Side-chain changes in a minibinder against a clostridial 4Fe-4S binding protein

Target, a 4Fe-4S binding protein from Clostridia, or possibly one domain of it: MTCHFKILLNEKWCKDCGICAAYCPKTVLVINEMKKLIVAGEEKCIGCGLCEFRCPDMAITVEKREVK

Starting binder: SREEVMALARRTIDALRLVLREEEEGRPSEHLEEALDLAQEAKMMAGPEEAAEAVDLLEEAAEEFPEETEAGKLIRKMIRILRRKAAQ

Co-folded model of the target and the binder:
Amino acid sequence: MTCHFKILLNEKWCKDCGICAAYCPKTVLVINEMKKLIVAGEEKCIGCGLCEFRCPDMAITVEKREVK
Amino acid sequence: SREEVMALARRTIDALRLVLREEEEGRPSEHLEEALDLAQEAKMMAGPEEAAEAVDLLEEAAEEFPEETEAGKLIRKMIRILRRKAAQ
Repeated sequence: MTCHFKILLNEKWCKDCGICAAYCPKTVLVINEMKKLIVAGEEKCIGCGLCEFRCPDMAITVEKREVK
Repeated sequence: SREEVMALARRTIDALRLVLREEEEGRPSEHLEEALDLAQEAKMMAGPEEAAEAVDLLEEAAEEFPEETEAGKLIRKMIRILRRKAAQ
């Protein structure tokens, strides 16, 4: 019954700007105390794709993991 | 404009050819950031019609770039994003 979304972060491209965290409606992506982007709540992701589209460095991919 | 978007897409492809060569030679890429900047500028500038046209160009070029390479990942990511923009 569970629909999963996987957040793939390309750490080589990511600059830790926080734009994706600002747009995430479910607080899946956050900037921590060390000013680094982390995936804090992947299970809450609804697959809206805002983080992927808004990332200026194209570092985020949202993949749907289908349950068969 | 359409002309500017297509020029940015072509420049991105040119930069990616250099990235691929650096990768094949085992050197750190000196052109990856340039390719990312060009791709971002094209993404921001393109309306739906320009995005669709750019996707056609990029899909044709993508055959030069193996999926496992950094250049191949970037061009396919650019295609993925521009396809979404073209659908708007």

The site on the target comprised helical Glu52, Phe53 and Arg54, strand residues Ile60, Thr61 and Val62, and loop residues Lys12, Trp13, Lys15 and Cys55 through Met58. The binder faced it with helices 2 and 4. All structures and all verdicts on binding came from prediction, not measurement. Each variant was built on and compared with the template, meaning the best design up to that point.

The first variant was K43Y/E70L. In binder helix 2, Lys43 hydrogen-bonded to the backbone of target Phe53 and Cys55. In helix 4, Glu70 formed a salt bridge with target Lys12 and a hydrogen bond with Trp13. The modelled interaction became much weaker, and the binder could not be placed reliably. Polar links had been removed from both helices, so the cost of each was unresolved.

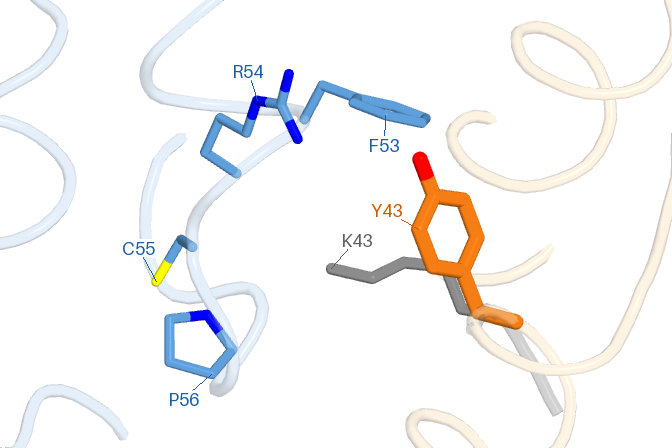
K43Y overlaid on the template pose by target Phe53 to Pro56, with the old side chain gray, the new one orange and the target blue. In every panel, a dashed line is a polar contact in that particular model; the discussion ignores those that don't recur across predictions.

Q40N/E53D shortened two binder side chains. Gln40, in helix 2, lay against target Pro56, while Glu53, in helix 3, had no lasting contact with the target. The predicted interaction strengthened, and this became the template. Asn40 still touched Pro56, and binder Leu36 now also reached target Asp57. A shorter amide may have let helix 2 settle against the loop, although the two changes were not separated.

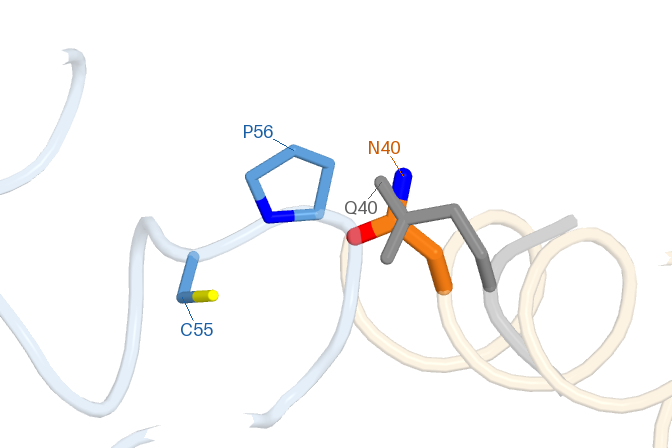
Q40N beside target Cys55 and Pro56.

E70A/K77Q altered helix 4. Binder Glu70 now rested against target Lys12 and still bonded to Trp13. Binder Lys77 touched Trp13, Glu52 and Met58, paired its charge with Glu52, and hydrogen-bonded to Thr61 and the Ile60 backbone. Modelled binding fell sharply, leaving no dependable placement. Alanine has no hydrogen-bonding side chain, and glutamine lacks lysine's charge and reach; either loss could have been responsible.

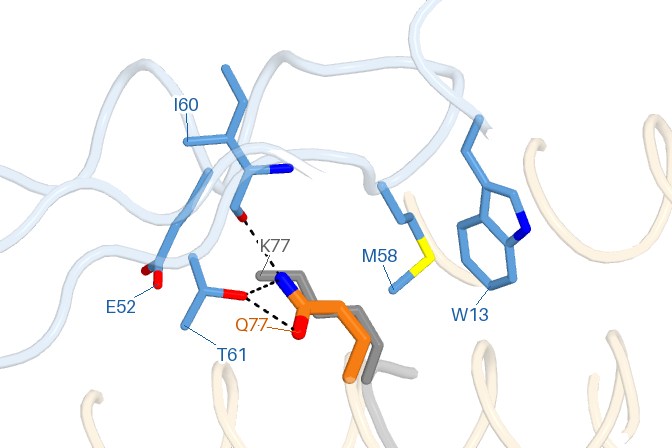
K77Q among target Trp13, Glu52, Met58, Ile60 and Thr61.

E33R reversed a charge in helix 2, where binder Glu33 made a salt bridge with target Lys15 but also sat near the negative Asp57. The modelled interaction stayed about the same, and the template was kept. Arg33 paired with Asp57 but came close to the positive Lys15, apparently exchanging one attraction and one repulsion for another of each. Binder Lys77 also lost its contact with target Trp13.

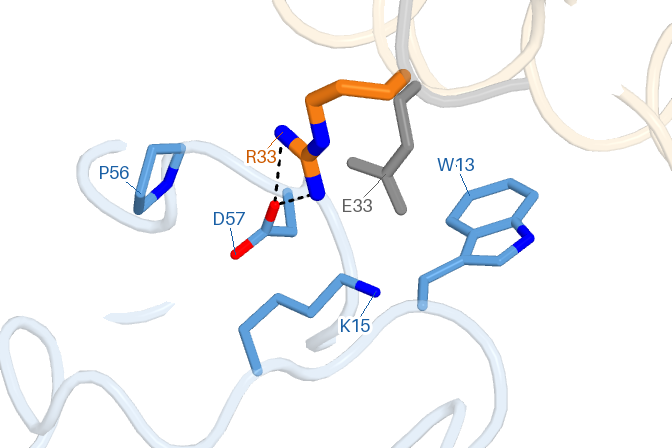
E33R with target Trp13, Lys15, Pro56 and Asp57.

N40V replaced the binder amide resting on target Pro56. The result was a far weaker predicted interaction, with no trustworthy arrangement of the complex. Valine is similar in size but nonpolar and branched next to the backbone, a shape that may have suited neither the helix nor the opposing loop.

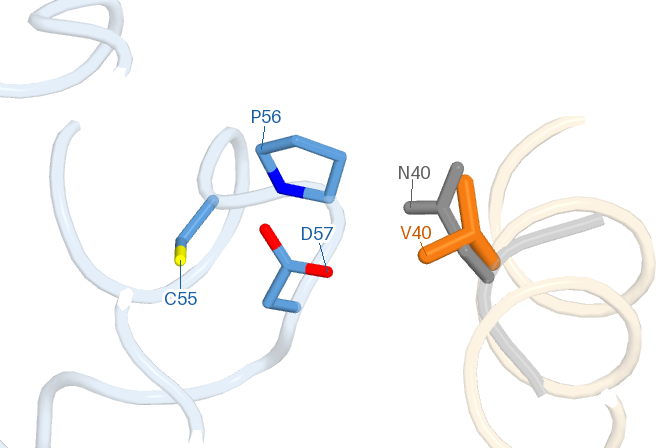
N40V overlaid on the template pose near target Cys55, Pro56 and Asp57.

K43A/L74Y came next. Besides its backbone bonds, binder Lys43 leaned on the ring of target Phe53, while Leu74, in helix 4, touched Trp13 and Met58. The modelled interaction weakened greatly, and the binder's position became uncertain. Alanine could not supply the hydrogen bonds, and tyrosine may have crowded the leucine's space, but neither effect was isolated.

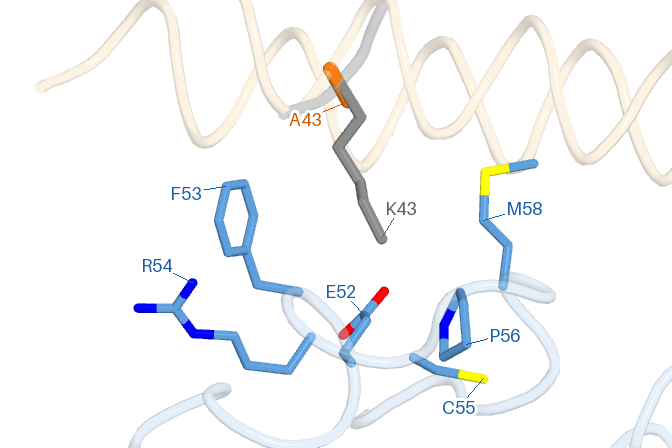
K43A overlaid on the template pose beside target Glu52 to Pro56 and Met58.

In M44T/R80L, the original Met44 of binder helix 2 only grazed target Phe53 and Arg54. Arg80, in helix 4, lay along Glu52 and Thr61, with a salt bridge to Glu52 and a hydrogen bond to the Val62 backbone. Predicted binding weakened. Neither new side chain stayed in touch with the target. Arginine's lost polar links seemed the likelier cause, though Met44 could have contributed.

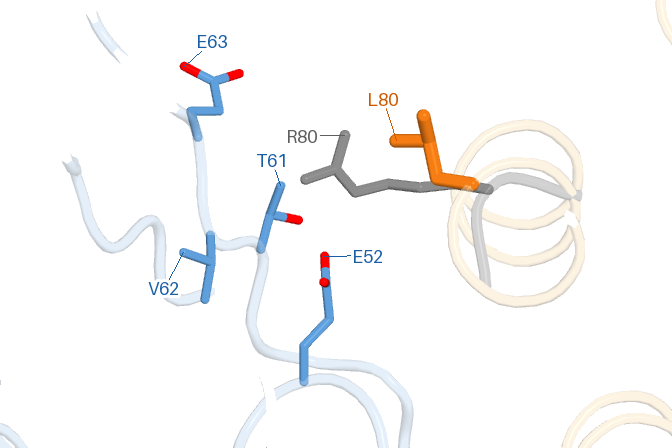
R80L near target Glu52, Thr61, Val62 and Glu63.

K43M changed only the binder lysine that touched target Phe53 and bonded to the Phe53 and Cys55 backbone. The modelled interaction was much weaker, and no convincing complex emerged. Methionine keeps a long, flexible chain but lacks the charged amino group. Together with the tyrosine and alanine variants, this suggested that the position needed to donate hydrogen bonds to backbone carbonyls, and that bulk alone was insufficient.

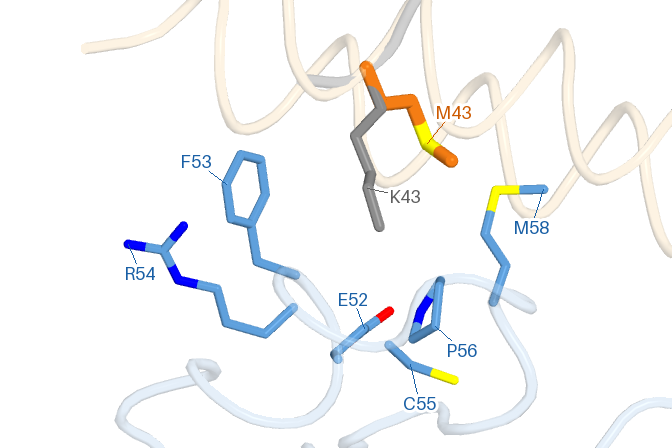
K43M overlaid on the template pose beside target Glu52 to Pro56 and Met58.

E33D trimmed one methylene from the binder glutamate lying between target Lys15 and Asp57. This gave a stronger modelled interaction and a new template. Asp33 kept the Lys15 salt bridge without approaching Asp57. Unlike arginine, it seemed to secure one attraction while avoiding the neighboring repulsion.

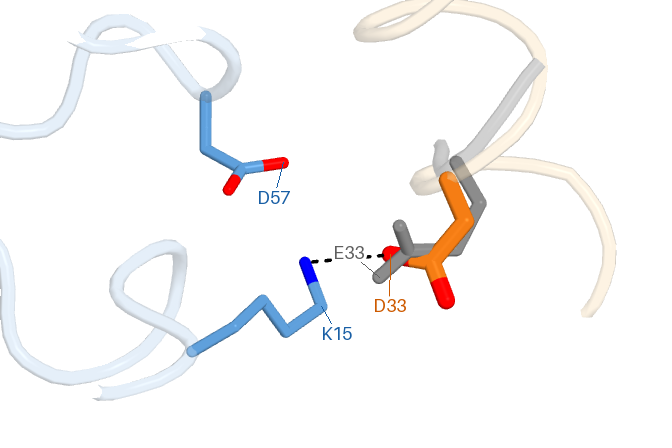
E33D with target Lys15 and Asp57.

D33E/N40E restored glutamate at the binder position paired with target Lys15 and put another in place of the asparagine on Pro56. The predicted interaction got weaker. Both contacts survived, but binder Leu36 no longer touched target Asp57. Binder Asp37 also ceased to lie near that like charge, without a net benefit. Undoing E33D probably accounted for some of the decline, leaving the share of Glu40 unknown.

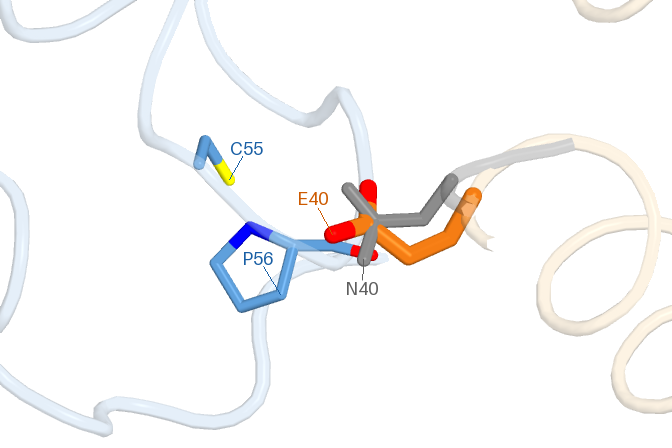
N40E beside target Cys55 and Pro56.

L36Q/N40M changed adjacent turns of helix 2, where binder Leu36 touched target Trp13 and Asp57, and Asn40 touched Pro56. A large drop in modelled binding followed. Gln36 hydrogen-bonded to the Asp57 backbone but left Trp13, and Met40 remained on Pro56. Elsewhere in the binder, Lys77 lost Trp13 too, Arg80 gained contact with Glu52, and Asp37 was no longer near Asp57. Poorer coverage of the tryptophan was a plausible cause, as was the longer side chain at 40.

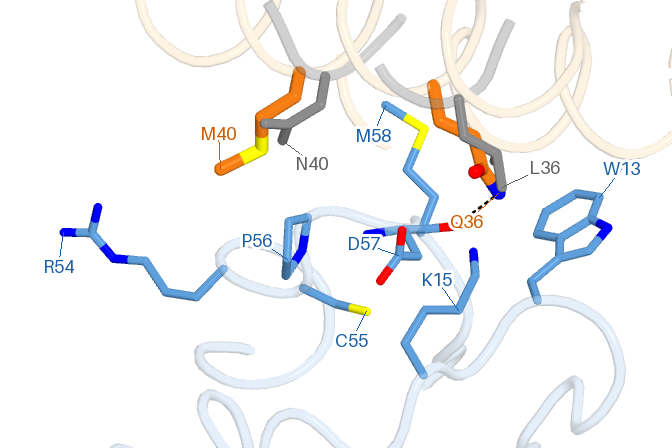
L36Q/N40M with target Trp13, Lys15 and Arg54 to Met58.

D33N/E70K replaced two binder acids: Asp33, paired with target Lys15, and Glu70, which met Lys12 and Trp13. The modelled interaction became far weaker, with no reliable binding geometry. Neutralizing one acid and reversing the other probably suited this lysine-bearing loop poorly.

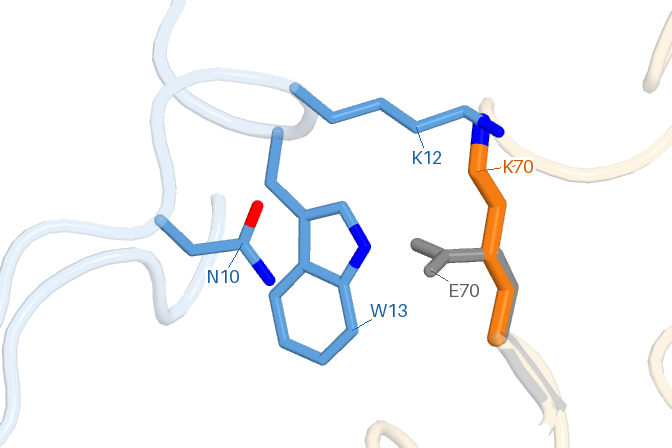
E70K overlaid on the template pose near target Asn10, Lys12 and Trp13.

A39L/K43A enlarged the helix 2 alanine touching target Met58 and truncated the lysine bonded to the Phe53 and Cys55 backbone. Predicted binding dropped steeply, and the complex was poorly defined. Since losing Lys43 alone had already been very costly, little could be concluded about Leu39.

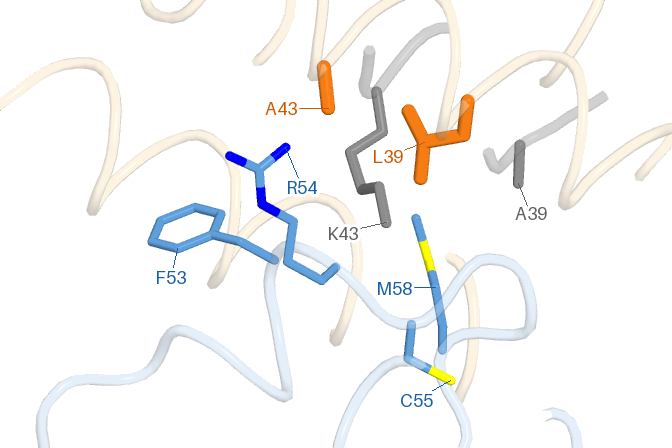
A39L/K43A with target Phe53, Arg54, Cys55 and Met58.

E70R/K77R put arginines in place of binder Glu70, beside target Lys12 and Trp13, and Lys77, which engaged Trp13, Glu52, Met58, Ile60 and Thr61. The modelled interaction weakened severely, and no placement could be trusted. Arg70 may have repelled Lys12, while Arg77 kept the charge but may have been too broad for the lysine's niche. Their effects could not be told apart.

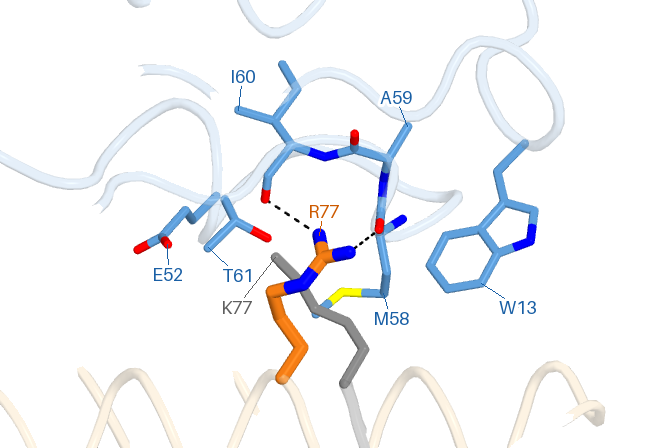
K77R among target Trp13, Glu52 and Met58 to Thr61.

E41R/P48K changed binder Glu41 in helix 2 and Pro48 in helix 3, neither of which regularly touched the target. The predicted interaction got stronger, and both changes were carried forward. The new residues also stayed clear of the target, while binder Asp37 no longer sat near target Asp57. Relief of that repulsion or the more positive overall charge might have helped, but the contacts did not settle the reason.

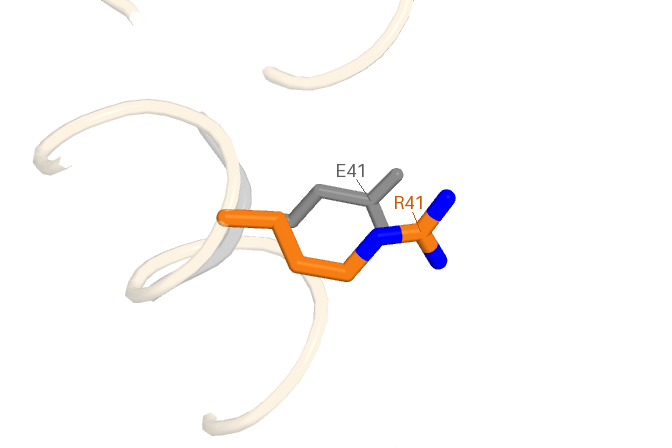
E41R, with no target residue close enough to draw.

E3D/A54V likewise involved binder residues outside the interface, Glu3 in helix 1 and Ala54 in helix 3. Modelled binding strengthened, making this the template. Neither replacement engaged the target, though binder Ile81 gained contact with target Glu52. A small shift in the helical bundle was possible, but the gain had no direct explanation.

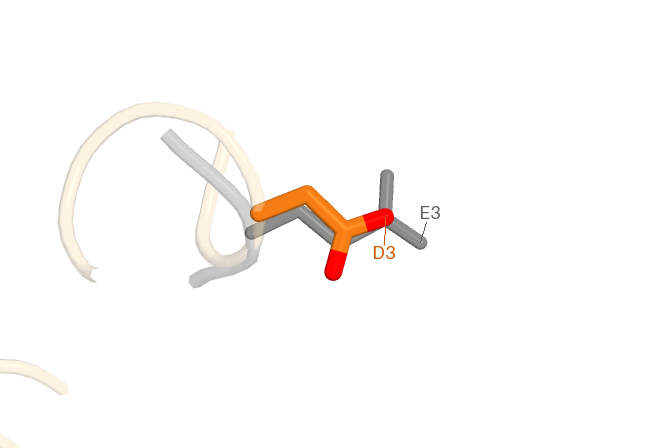
E3D, with no target residue near enough to be shown.

N40T substituted the binder asparagine on target Pro56. The modelled interaction weakened. Thr40 kept that contact and added a hydrogen bond to the Pro56 backbone, but binder Met44 lost target Arg54 and Ile81 lost Glu52. As with valine, branching near the backbone may have disturbed the fit, which the extra bond did not make up for.

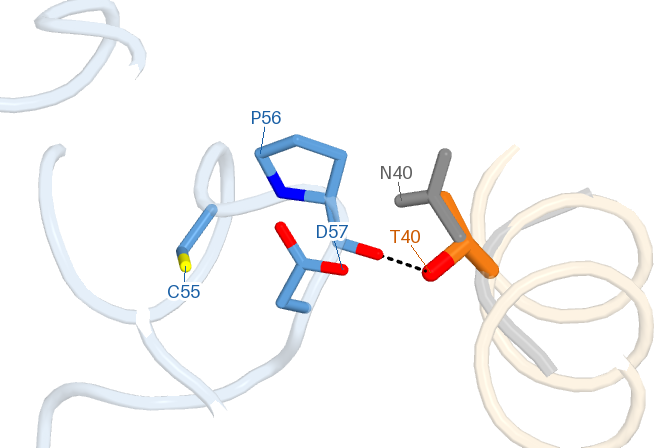
N40T near target Cys55, Pro56 and Asp57.

The best design overall was the template carrying E3D/E33D/Q40N/E41R/P48K/E53D/A54V. Its predicted interaction was much stronger than that of the starting binder, and its interface was modelled with confidence.

Final binder: SRDEVMALARRTIDALRLVLREEEEGRPSEHLDEALDLANRAKMMAGKEEAADVVDLLEEAAEEFPEETEAGKLIRKMIRILRRKAAQ

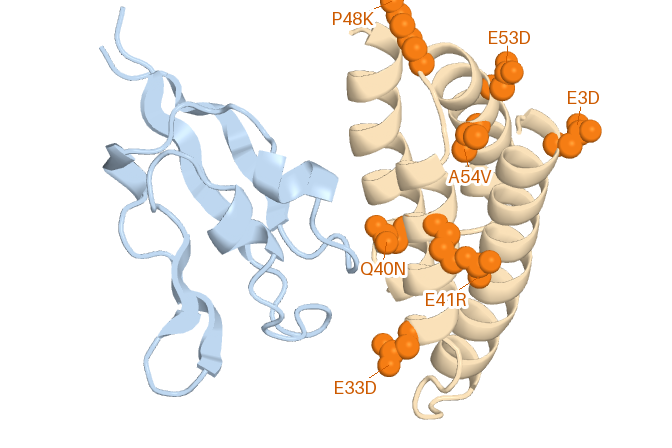
The final complex, with the target pale blue, the binder pale orange and side chains that differ from the start as orange spheres.

For this target, the predictions favored nonpolar contacts with Trp13, Met58 and Phe53, supplied by binder Leu36, Ala39, Leu74, Met78 and Ile81 and surrounded by well-placed polar groups. In binder helix 2, single changes supported lysine at 43 for the target's Phe53 and Cys55 backbone, a short acid at 33 for Lys15, and asparagine at 40 against Pro56. In helix 4, the preferred design kept Glu70 by target Lys12 and Trp13, and a positive group of Lys77, Arg80 and Arg84 around Glu52, with Lys77 and Arg80 also bonding to the target strand. The evidence for 70, 77 and 80 came only from paired changes, and Arg84 was never varied.

The predictions argued against removing the amino group at binder position 43 or placing valine or threonine at 40. Less certainly, they disfavored a positive charge at 70, loss of the native charged side chains at 77 and 80, and uncovering target Trp13.